Target, the reverse transcriptase zinc-binding domain-containing protein of Amphibalanus amphitrite (possibly a single domain of it): MVDARTTAFHPHPAPTPGHNDLSRWEACTLSQLRTGASPLTRDVVHRLGLAADATCPACGEPDSAAHLLTECPAYEAARRRRWGLDPSLGDVLGGPATLVVDYIRAVGRVDPPIDPPVPPSP

Starting antibody Fv: VH: QVQLTESGPGLVAPSQSLSITCTVSGFLLKLDDVHWVRQPPGKGLEWLVVIRSKGRKVYNSALKSRLSISKDNSKSQVFLKMNSLQTDDTAMYYCARNNSFDYWGQGTTLTVSS VL: DIELTQSPATLSVTPGDSVSLSCRASQSVSIRLHWYQQKSHESPRLLIKYANFLMSGIPSRFSGSGSGTDFTLSINSVETEDFGMYFCQQSFNGTSTFGGGTKLEIK

The two are predicted to dock like this:
């Protein structure tokens, strides 16, 4: 089995703040969140065998795109500033793409939440 | 694809209650919001109420005492009830998806008349 | 409650004219303002969401601008299929309000 940690994730640099245009990383990230295939969520990296469980690194609840974008209590204030109280997944993903990207950066979910590799035996 | 369809009684006597149903397809009520909006003949649009994906309800403050909303996620149905109907409640009633109303039903006409 | 005032109430133009429709909010709604077209006997159609995001399938002659309290829908070179009603709608802070509408009609 090919180790996905060495081949799958080459994130693009974050774009300059204030641009409406999306970088390639931003466009790929949004597409993956919309389909539930984003490696920024622990459920995806767990399915890939790169994490021991599918729990959110911030709150410990099951982690999915829906959890990251609409449910995680650790990120509630960041969501409220951008979408108001209690937004639906449809509102978040159907709204301005730059708000979603800005939110993801603001809450620090820019890297796949992969477990460290097992160290080689001494 | 995404579709919303309203169904209702058509004609109701004054002082009675309206019950109308929005049946949705192509999306899940547990992930998206549904709003109700009405339009009297020849007039503008009036927002009535939303039921959010997680069940929170927000009402037009002027109508809150007469409105209730509920849903059944497994049946893909949203239910609107309006009490104490008067003739000025005569309108086309629409359901629509999410806060930017990206999809609308075709509407169902309610006439409040003796 | 946030009130939306649309102006003018009626706009009479010849095909080929360029027009601007105004929507003013009684308090800031940030960018949470959306524009709809409604033709006779039809449901409204979303043209622009979040002030300036043009929906897929809407002609590029439509554009939106503004933030806060002052918003504009622009139509460059009106075509005959553009006549009808235009509404703005705010979605700030969990509630929604519609403007009274602007009728775009042939001169």
């Amino acid at each position: 089995m090919v180790d996905a940690r060495t081949t799958a994730f080459h994130p693009h640099p974050a774009p300059t703040p204030g641009h409406n245009d999306l970088s390639r990383w931003e466009a790929c990230t949004l597409s993956q969140l919309r389909t539930g295939a984003s490696p920024l969520t622990r459920d995806v990296v767990h399915r890939l065998g790169l994490a021991a469980d599918a729990t959110c690194p911030a709150c410990g609840e099951p982690d999915s795109a829906a959890h990251l974008l609409t449910e995680c209590p650790a990120y509630e204030a960041a969501r409220r500033r951008r979408w108001g109280l209690d937004p639906s997944l449809g509102d978040v993903l159907g709204g301005p793409a730059t708000l979603v990207v800005d939110y993801i950066r603001a809450v620090g979910r820019v890297d796949p939440p992969i477990d460290p590799p097992v160290p080689p035996s001494p | 694809q995404v579709q919303l369809t309203e169904s209702g009684p058509g004609l109701v006597a004054p002082s009675q209650s309206l019950s109308i149903t929005c049946t949705v397809s192509g999306f899940l009520l547990k992930l998206d919001d549904v709003h109700w909006v009405r339009q009297p003949p020849g007039k503008g649009l009036e927002w009535l109420v939303v039921i959010r994906s997680k069940g929170r309800k927000v009402y037009n403050s002027a109508l809150k005492s007469r409105l209730s909303i509920s849903k059944d996620n497994s049946k893909s149905q949203v239910f609107l009830k309006m009490n104490s109907l008067q003739t000025d409640d005569t309108a086309m009633y629409y359901c629509a998806r999410n806060n930017s109303f990206d999809y609308w039903g075709q509407g169902t006409t309610l006439t409040v008349s003796s | 409650d946030i009130e939306l005032t649309q102006s003018p109430a009626t706009l009479s133009v010849t095909p080929g004219d360029s027009v601007s429709l105004s929507c003013r909010a009684s308090q800031s709604v940030s960018i949470r303002l959306h524009w709809y077209q409604q033709k006779s006997h039809e449901s409204p159609r979303l043209l622009i969401k979040y002030a300036n995001f043009l929906m897929s399938g809407i002609p590029s002659r439509f554009s939106g601008s503004g933030s806060g309290t002052d918003f504009t829908l622009s139509i460059n070179s009106v075509e005959t299929e553009d006549f009808g009603m235009y509404f703005c709608q705010q979605s700030f802070n969990g509630t929604s309000t519609f403007g009274g509408g602007t009728k775009l009609e042939i001169k």

The site spans target residues R80 to L99, together with E71. A helical stretch, R80 to W83, leads into the loop G84 to S88, followed by helical L89, G90 and D91 and then a largely nonpolar run from G94 to L99. Binder residues carry H: or L: for the heavy or light chain and are numbered sequentially along each; unprefixed residues are the target's.

All structures and binding effects here are model predictions, and experiments might show otherwise. Each mutant is made from the working design, the best so far. At first this is the starting Fv, which has no reliable placement on the target.

## Mutant 1: H:L31->W/L:Y50->H

H:L31->W/L:Y50->H is predicted to impair binding. It puts a bulkier side chain in CDR-H1 and a smaller, more polar ring in CDR-L2. Neither version of the antibody docks convincingly, so contacts cannot explain the loss.

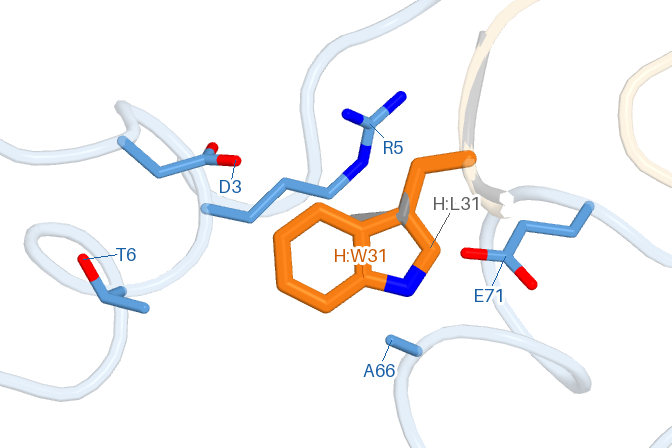
H:L31->W near target D3, R5, T6, A66 and E71, with the old binder laid onto the new pose (old side chain gray, new one orange, target residues blue). The close-ups each come from a single predicted structure, whose polar contacts are dashed; the text follows the consensus of the predictions, so the two can differ.

## Mutant 2: H:D32->S/H:N99->L

H:D32->S/H:N99->L is expected to be a weaker binder. CDR-H1 gives up a negative charge and CDR-H3 trades an amide for a hydrocarbon, but the pose is still too uncertain to interpret. The starting Fv remains the working design.

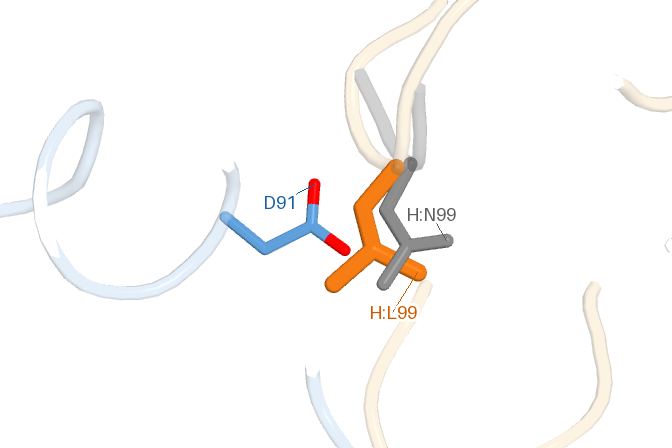
H:N99->L and target D91, with the old binder laid onto the new pose.

## Mutant 3: H:N98->L

H:N98->L is predicted to improve binding. A defined pose emerges, with the new CDR-H3 leucine resting against G90 and D91. Glycine leaves the helix backbone exposed, and a nonpolar side chain may cover that surface better than an amide does. This becomes the working design.

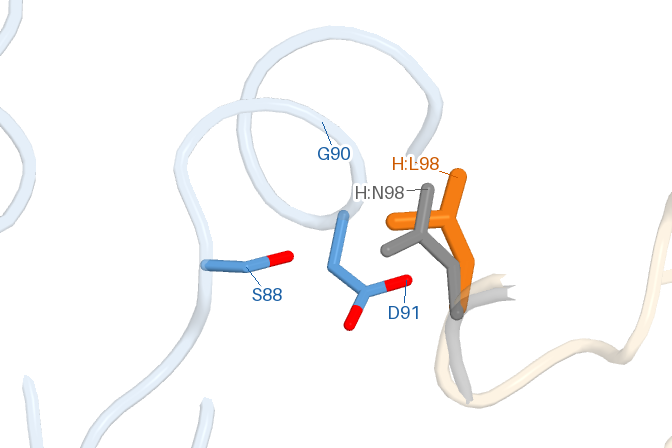
H:N98->L beside target S88, G90 and D91, with the old binder laid onto the new pose.

## Mutant 4: L:R32->N/L:G94->S

L:R32->N/L:G94->S brings a large predicted gain. In CDR-L1, both residues lie against W83, but the arginine hydrogen-bonds to the R82 backbone and the asparagine to that of G84. A neutral amide plausibly suits the surroundings of R80, R81 and R82 better than another positive charge. In CDR-L3, serine meets L85, where glycine had no lasting contact.

The pose shifts as well. H:K54 exchanges a hydrogen bond to the T70 backbone for a salt bridge with E71, L:S30 bonds to the R81 backbone, L:I31 moves from P96 to L99, and L:Y50 leaves G95. The credit cannot be divided between the mutations, and both are carried forward.

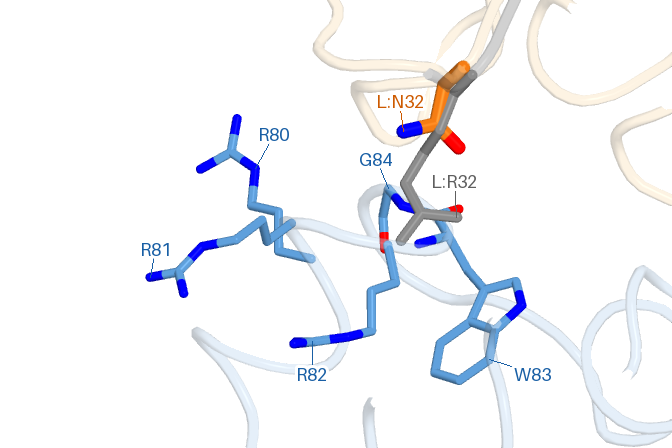
L:R32->N along target R80 to G84, with the old binder laid onto the new pose.

## Mutant 5: H:D32->N/L:N32->R

H:D32->N/L:N32->R is predicted to bind far worse, and the antibody can no longer be placed reliably. In the working design H:D32 only grazes S88 and G90, while L:N32 engages W83 and G84. Returning arginine to an arginine-rich patch is the likelier cause, though this pair alone cannot show it. Neither mutation is kept.

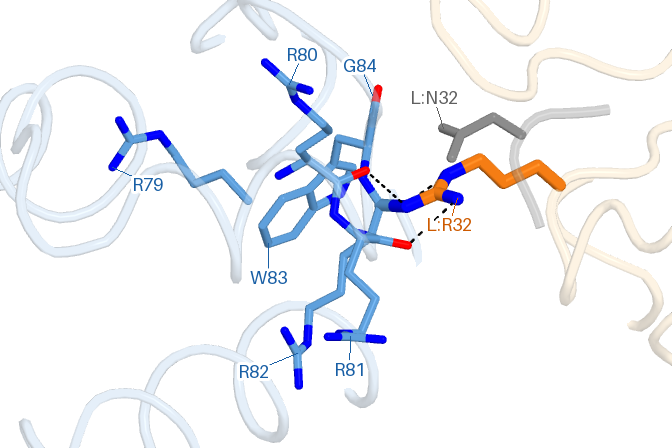
L:N32->R with target R79 to G84.

## Mutant 6: H:L31->E/L:N32->R

H:L31->E/L:N32->R gives a large predicted loss and is dropped. Again there is no trustworthy pose. H:L31 had only skimmed S88 and G90, and the same collapse with a different heavy-chain partner strengthens the case against arginine at L:32.

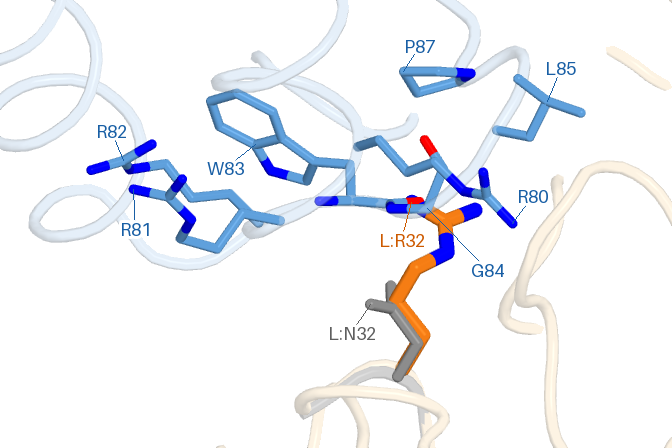
L:N32->R near target R80 to L85 and P87, with the mutant laid onto the earlier design's pose.

## Mutant 7: H:N99->T

H:N99->T is predicted to impair binding. Threonine keeps both the backbone and side-chain hydrogen bonds to D91 but loses asparagine's packing against that residue. The pose shifts, bringing L:Y50 onto G95 and breaking the bond from L:N32 to G84. The shorter, branched side chain seems to supply suitable chemistry in a less suitable shape, and H:N99 stays.

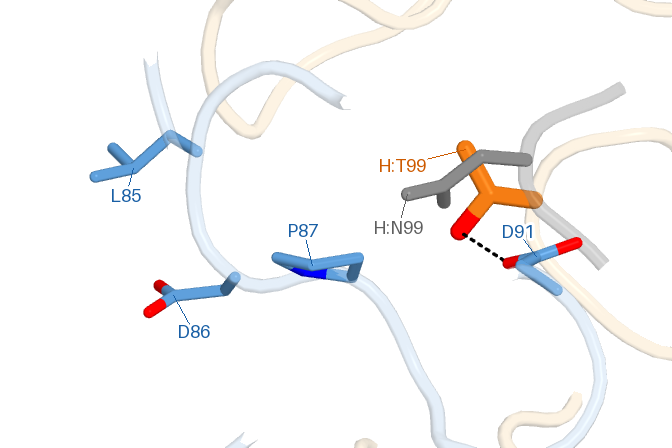
H:N99->T with target L85, D86, P87 and D91.

## Mutant 8: H:L31->E/L:F92->Q

H:L31->E/L:F92->Q leaves predicted binding about the same. The glutamate stays at the margin, brushing S88 to G90. In CDR-L3, glutamine loses the ring's contact with R80 but preserves the main-chain hydrogen bond with L85. The tolerance of H:E31 here further implicates the arginine in mutant 6. The working design is unchanged.

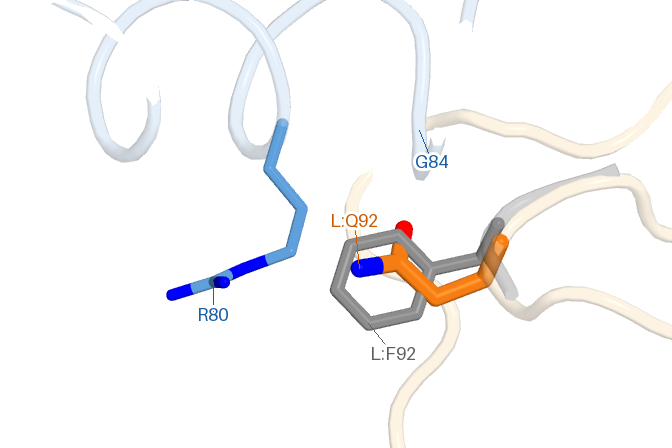
L:F92->Q with target R80 and G84.

## Mutant 9: H:R56->K

H:R56->K is expected to bind about equally well. Lysine maintains the CDR-H2 salt bridge with D86 and also lies against it, while L:S94 picks up a hydrogen bond to the same aspartate. The added contacts yield no clear advantage, and the mutation is not adopted.

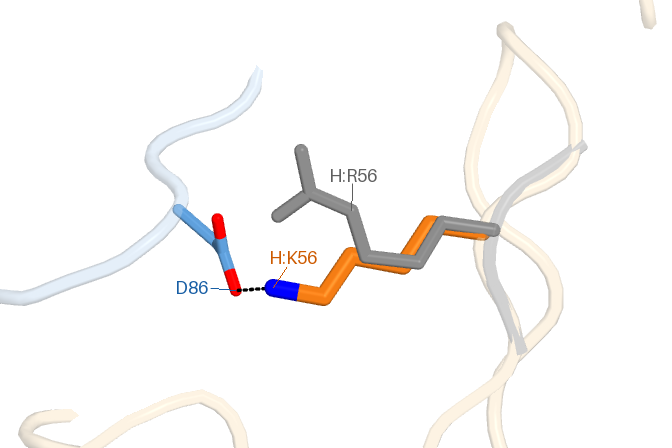
H:R56->K and target D86, with the old binder laid onto the new pose.

## Mutant 10: H:N99->D/L:Y50->I

H:N99->D/L:Y50->I is expected to be a much weaker binder. The aspartate retains its backbone bond to D91 but sets one negative charge beside another. Isoleucine reaches only P96, whereas tyrosine spanned W83, P96 and L99. H:S100 gains a hydrogen bond to D91, and L:N32 loses its bond to G84. Repulsion and reduced packing could both contribute, and the pair is discarded.

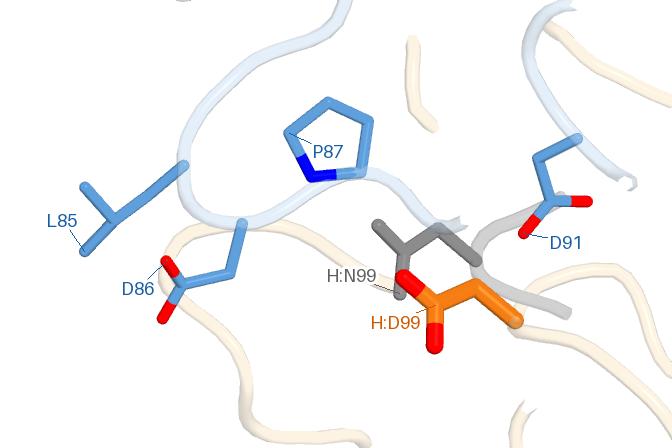
H:N99->D with target L85, D86, P87 and D91.

## Mutant 11: H:D32->S/L:F92->G

A large predicted loss follows H:D32->S/L:F92->G, which has no dependable pose and is set aside. Glycine removes the ring that lay on R80, yet mutant 8 lost that contact with little effect. Added flexibility might unsettle the main-chain bond with L85, or H:D32 may matter more than its faint contacts suggest.

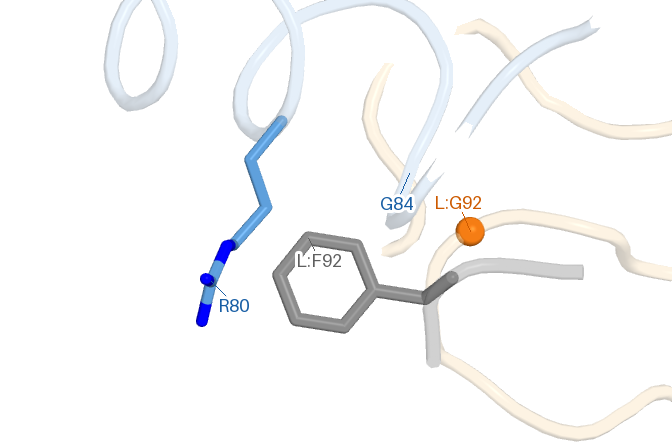
L:F92->G with target R80 and G84.

## Mutant 12: H:D33->N/L:F92->W

H:D33->N/L:F92->W is predicted to bind better. In CDR-H1, an aspartate close to the like-charged D91 becomes a neutral amide in light contact with D86, S88 and D91. Tryptophan preserves both the packing on R80 and the main-chain bond with L85.

Elsewhere, H:R52 takes over the D86 salt bridge from H:R56, L:I31 reaches R82, L:K49 reaches P96, and H:N99 loses its side-chain bond to D91. Relief of repulsion, a broader ring, or both may account for the gain. Both mutations enter the working design.

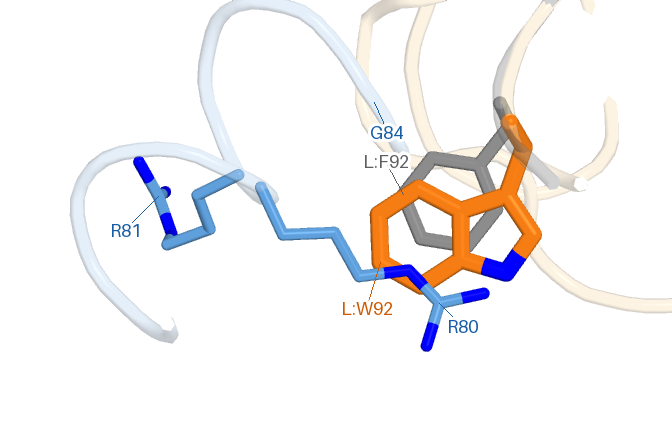
L:F92->W with target R80, R81 and G84.

## Mutant 13: H:L31->F/L:Y50->D

H:L31->F/L:Y50->D is predicted to bind worse. Phenylalanine turns a marginal position into one that packs against A66 and L89 and forms a main-chain bond with L89. H:N33 and H:K54 also add contacts.

On the light chain, however, aspartate scarcely reaches W83 and P96 and misses L99, all of which tyrosine covered. L:I31 and L:K49 lose packing too. Uncovering this nonpolar patch probably outweighs the heavy chain's additions, and neither mutation is retained.

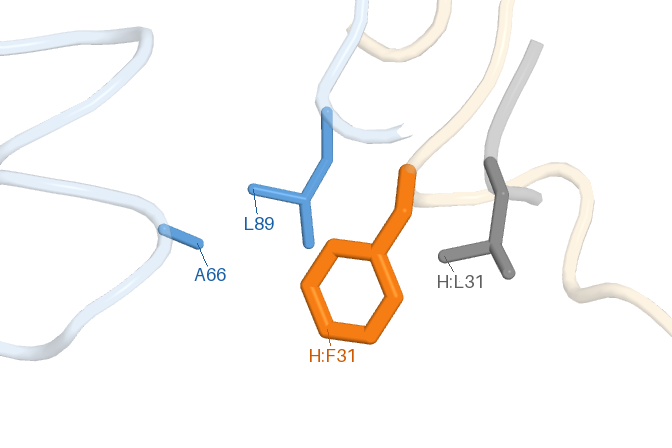
H:L31->F with target A66 and L89.

## Mutant 14: H:R52->N

H:R52->N is predicted to improve binding. The CDR-H2 arginine lay against D86 and formed a salt bridge with it, while asparagine makes no consistent target contact. In its absence, H:N33 and H:N99 hydrogen-bond to the D86 backbone and L:S94 to the D86 side chain. The long arginine may have kept these shorter groups from settling on the loop, so a salt bridge is not always worth preserving. The mutation is carried forward.

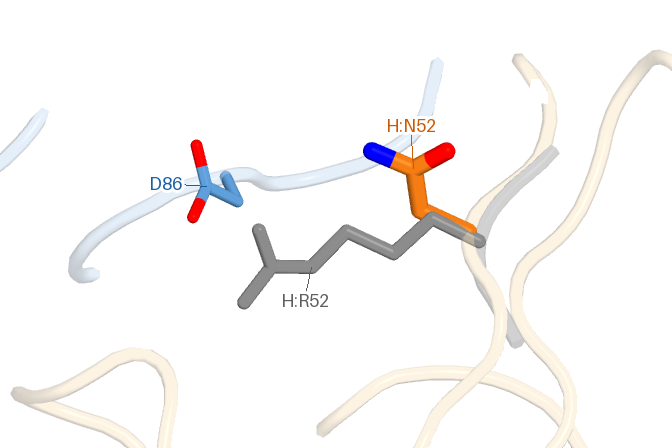
H:R52->N with target D86.

## Mutant 15: L:N93->D

L:N93->D makes no appreciable difference to predicted binding. A CDR-L3 hydrogen bond to R80 becomes a salt bridge, whose attraction may be offset by the cost of stripping water from a charged group. The working design keeps asparagine.

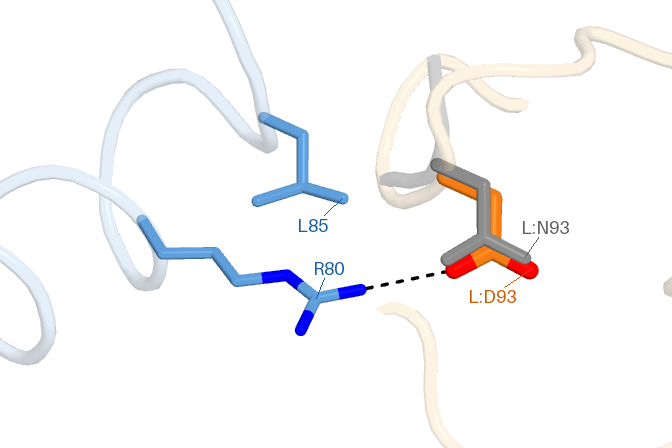
L:N93->D with target R80 and L85.

## Mutant 16: L:I31->K/L:N32->I

With L:I31->K/L:N32->I, predicted binding is roughly unchanged. Lysine gives up the packing on R82 and L99. At L:32, hydrogen bonds to the backbone of R80, R81 and G84 give way to isoleucine packing across R82, W83 and G84. The bond from H:N33 to D91 and the packing of L:S30 on R81 also disappear. New nonpolar contact may compensate, but the contacts do not fully explain the tie. The pair is not adopted.

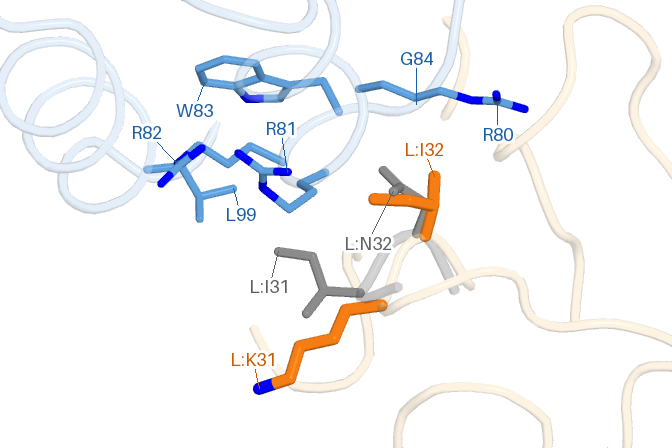
L:I31->K/L:N32->I with target R80 to G84 and L99.

## The resulting design

The best design overall is mutant 14: VH: QVQLTESGPGLVAPSQSLSITCTVSGFLLKLDNVHWVRQPPGKGLEWLVVINSKGRKVYNSALKSRLSISKDNSKSQVFLKMNSLQTDDTAMYYCARLNSFDYWGQGTTLTVSS VL: DIELTQSPATLSVTPGDSVSLSCRASQSVSINLHWYQQKSHESPRLLIKYANFLMSGIPSRFSGSGSGTDFTLSINSVETEDFGMYFCQQSWNSTSTFGGGTKLEIK

It carries H:D33->N/H:R52->N/H:N98->L/L:R32->N/L:F92->W/L:G94->S. It is predicted to bind far better than the starting Fv, and its interface is modelled with confidence.

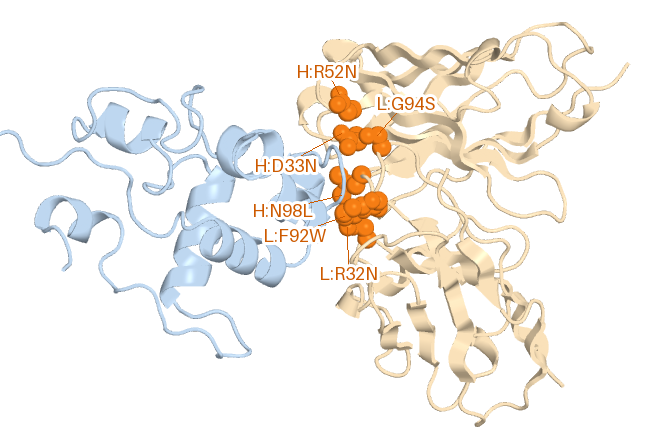
The whole final complex, with the target pale blue, the binder pale orange and side chains that differ from the start as orange spheres.

## What this target wants

Around D86, G90 and D91, the predictions favor neutral side chains: leucine at H:98 for packing, and asparagines at H:33 and H:99 with serine at L:94 for hydrogen bonds. Asparagine is preferred to arginine at H:52. Nearby, H:D32 bonds to the G90 backbone and H:K54 pairs with E71.

Along R80 to L85, they favor an uncharged residue at L:32, where asparagine bonds to the target backbone and isoleucine appears tolerated. L:92 holds a main-chain bond with L85 and accommodates tryptophan against R80, while L:93 accepts an amide or an acid. The nonpolar patch of W83, P96 and L99 suits aromatic cover from L:Y50, supported by L:F53.

The predictions argue against threonine at H:99 and, on the evidence of paired mutations, against arginine at L:32, acids facing D91 from H:33 or H:99, glycine at L:92, and smaller or charged replacements for L:Y50.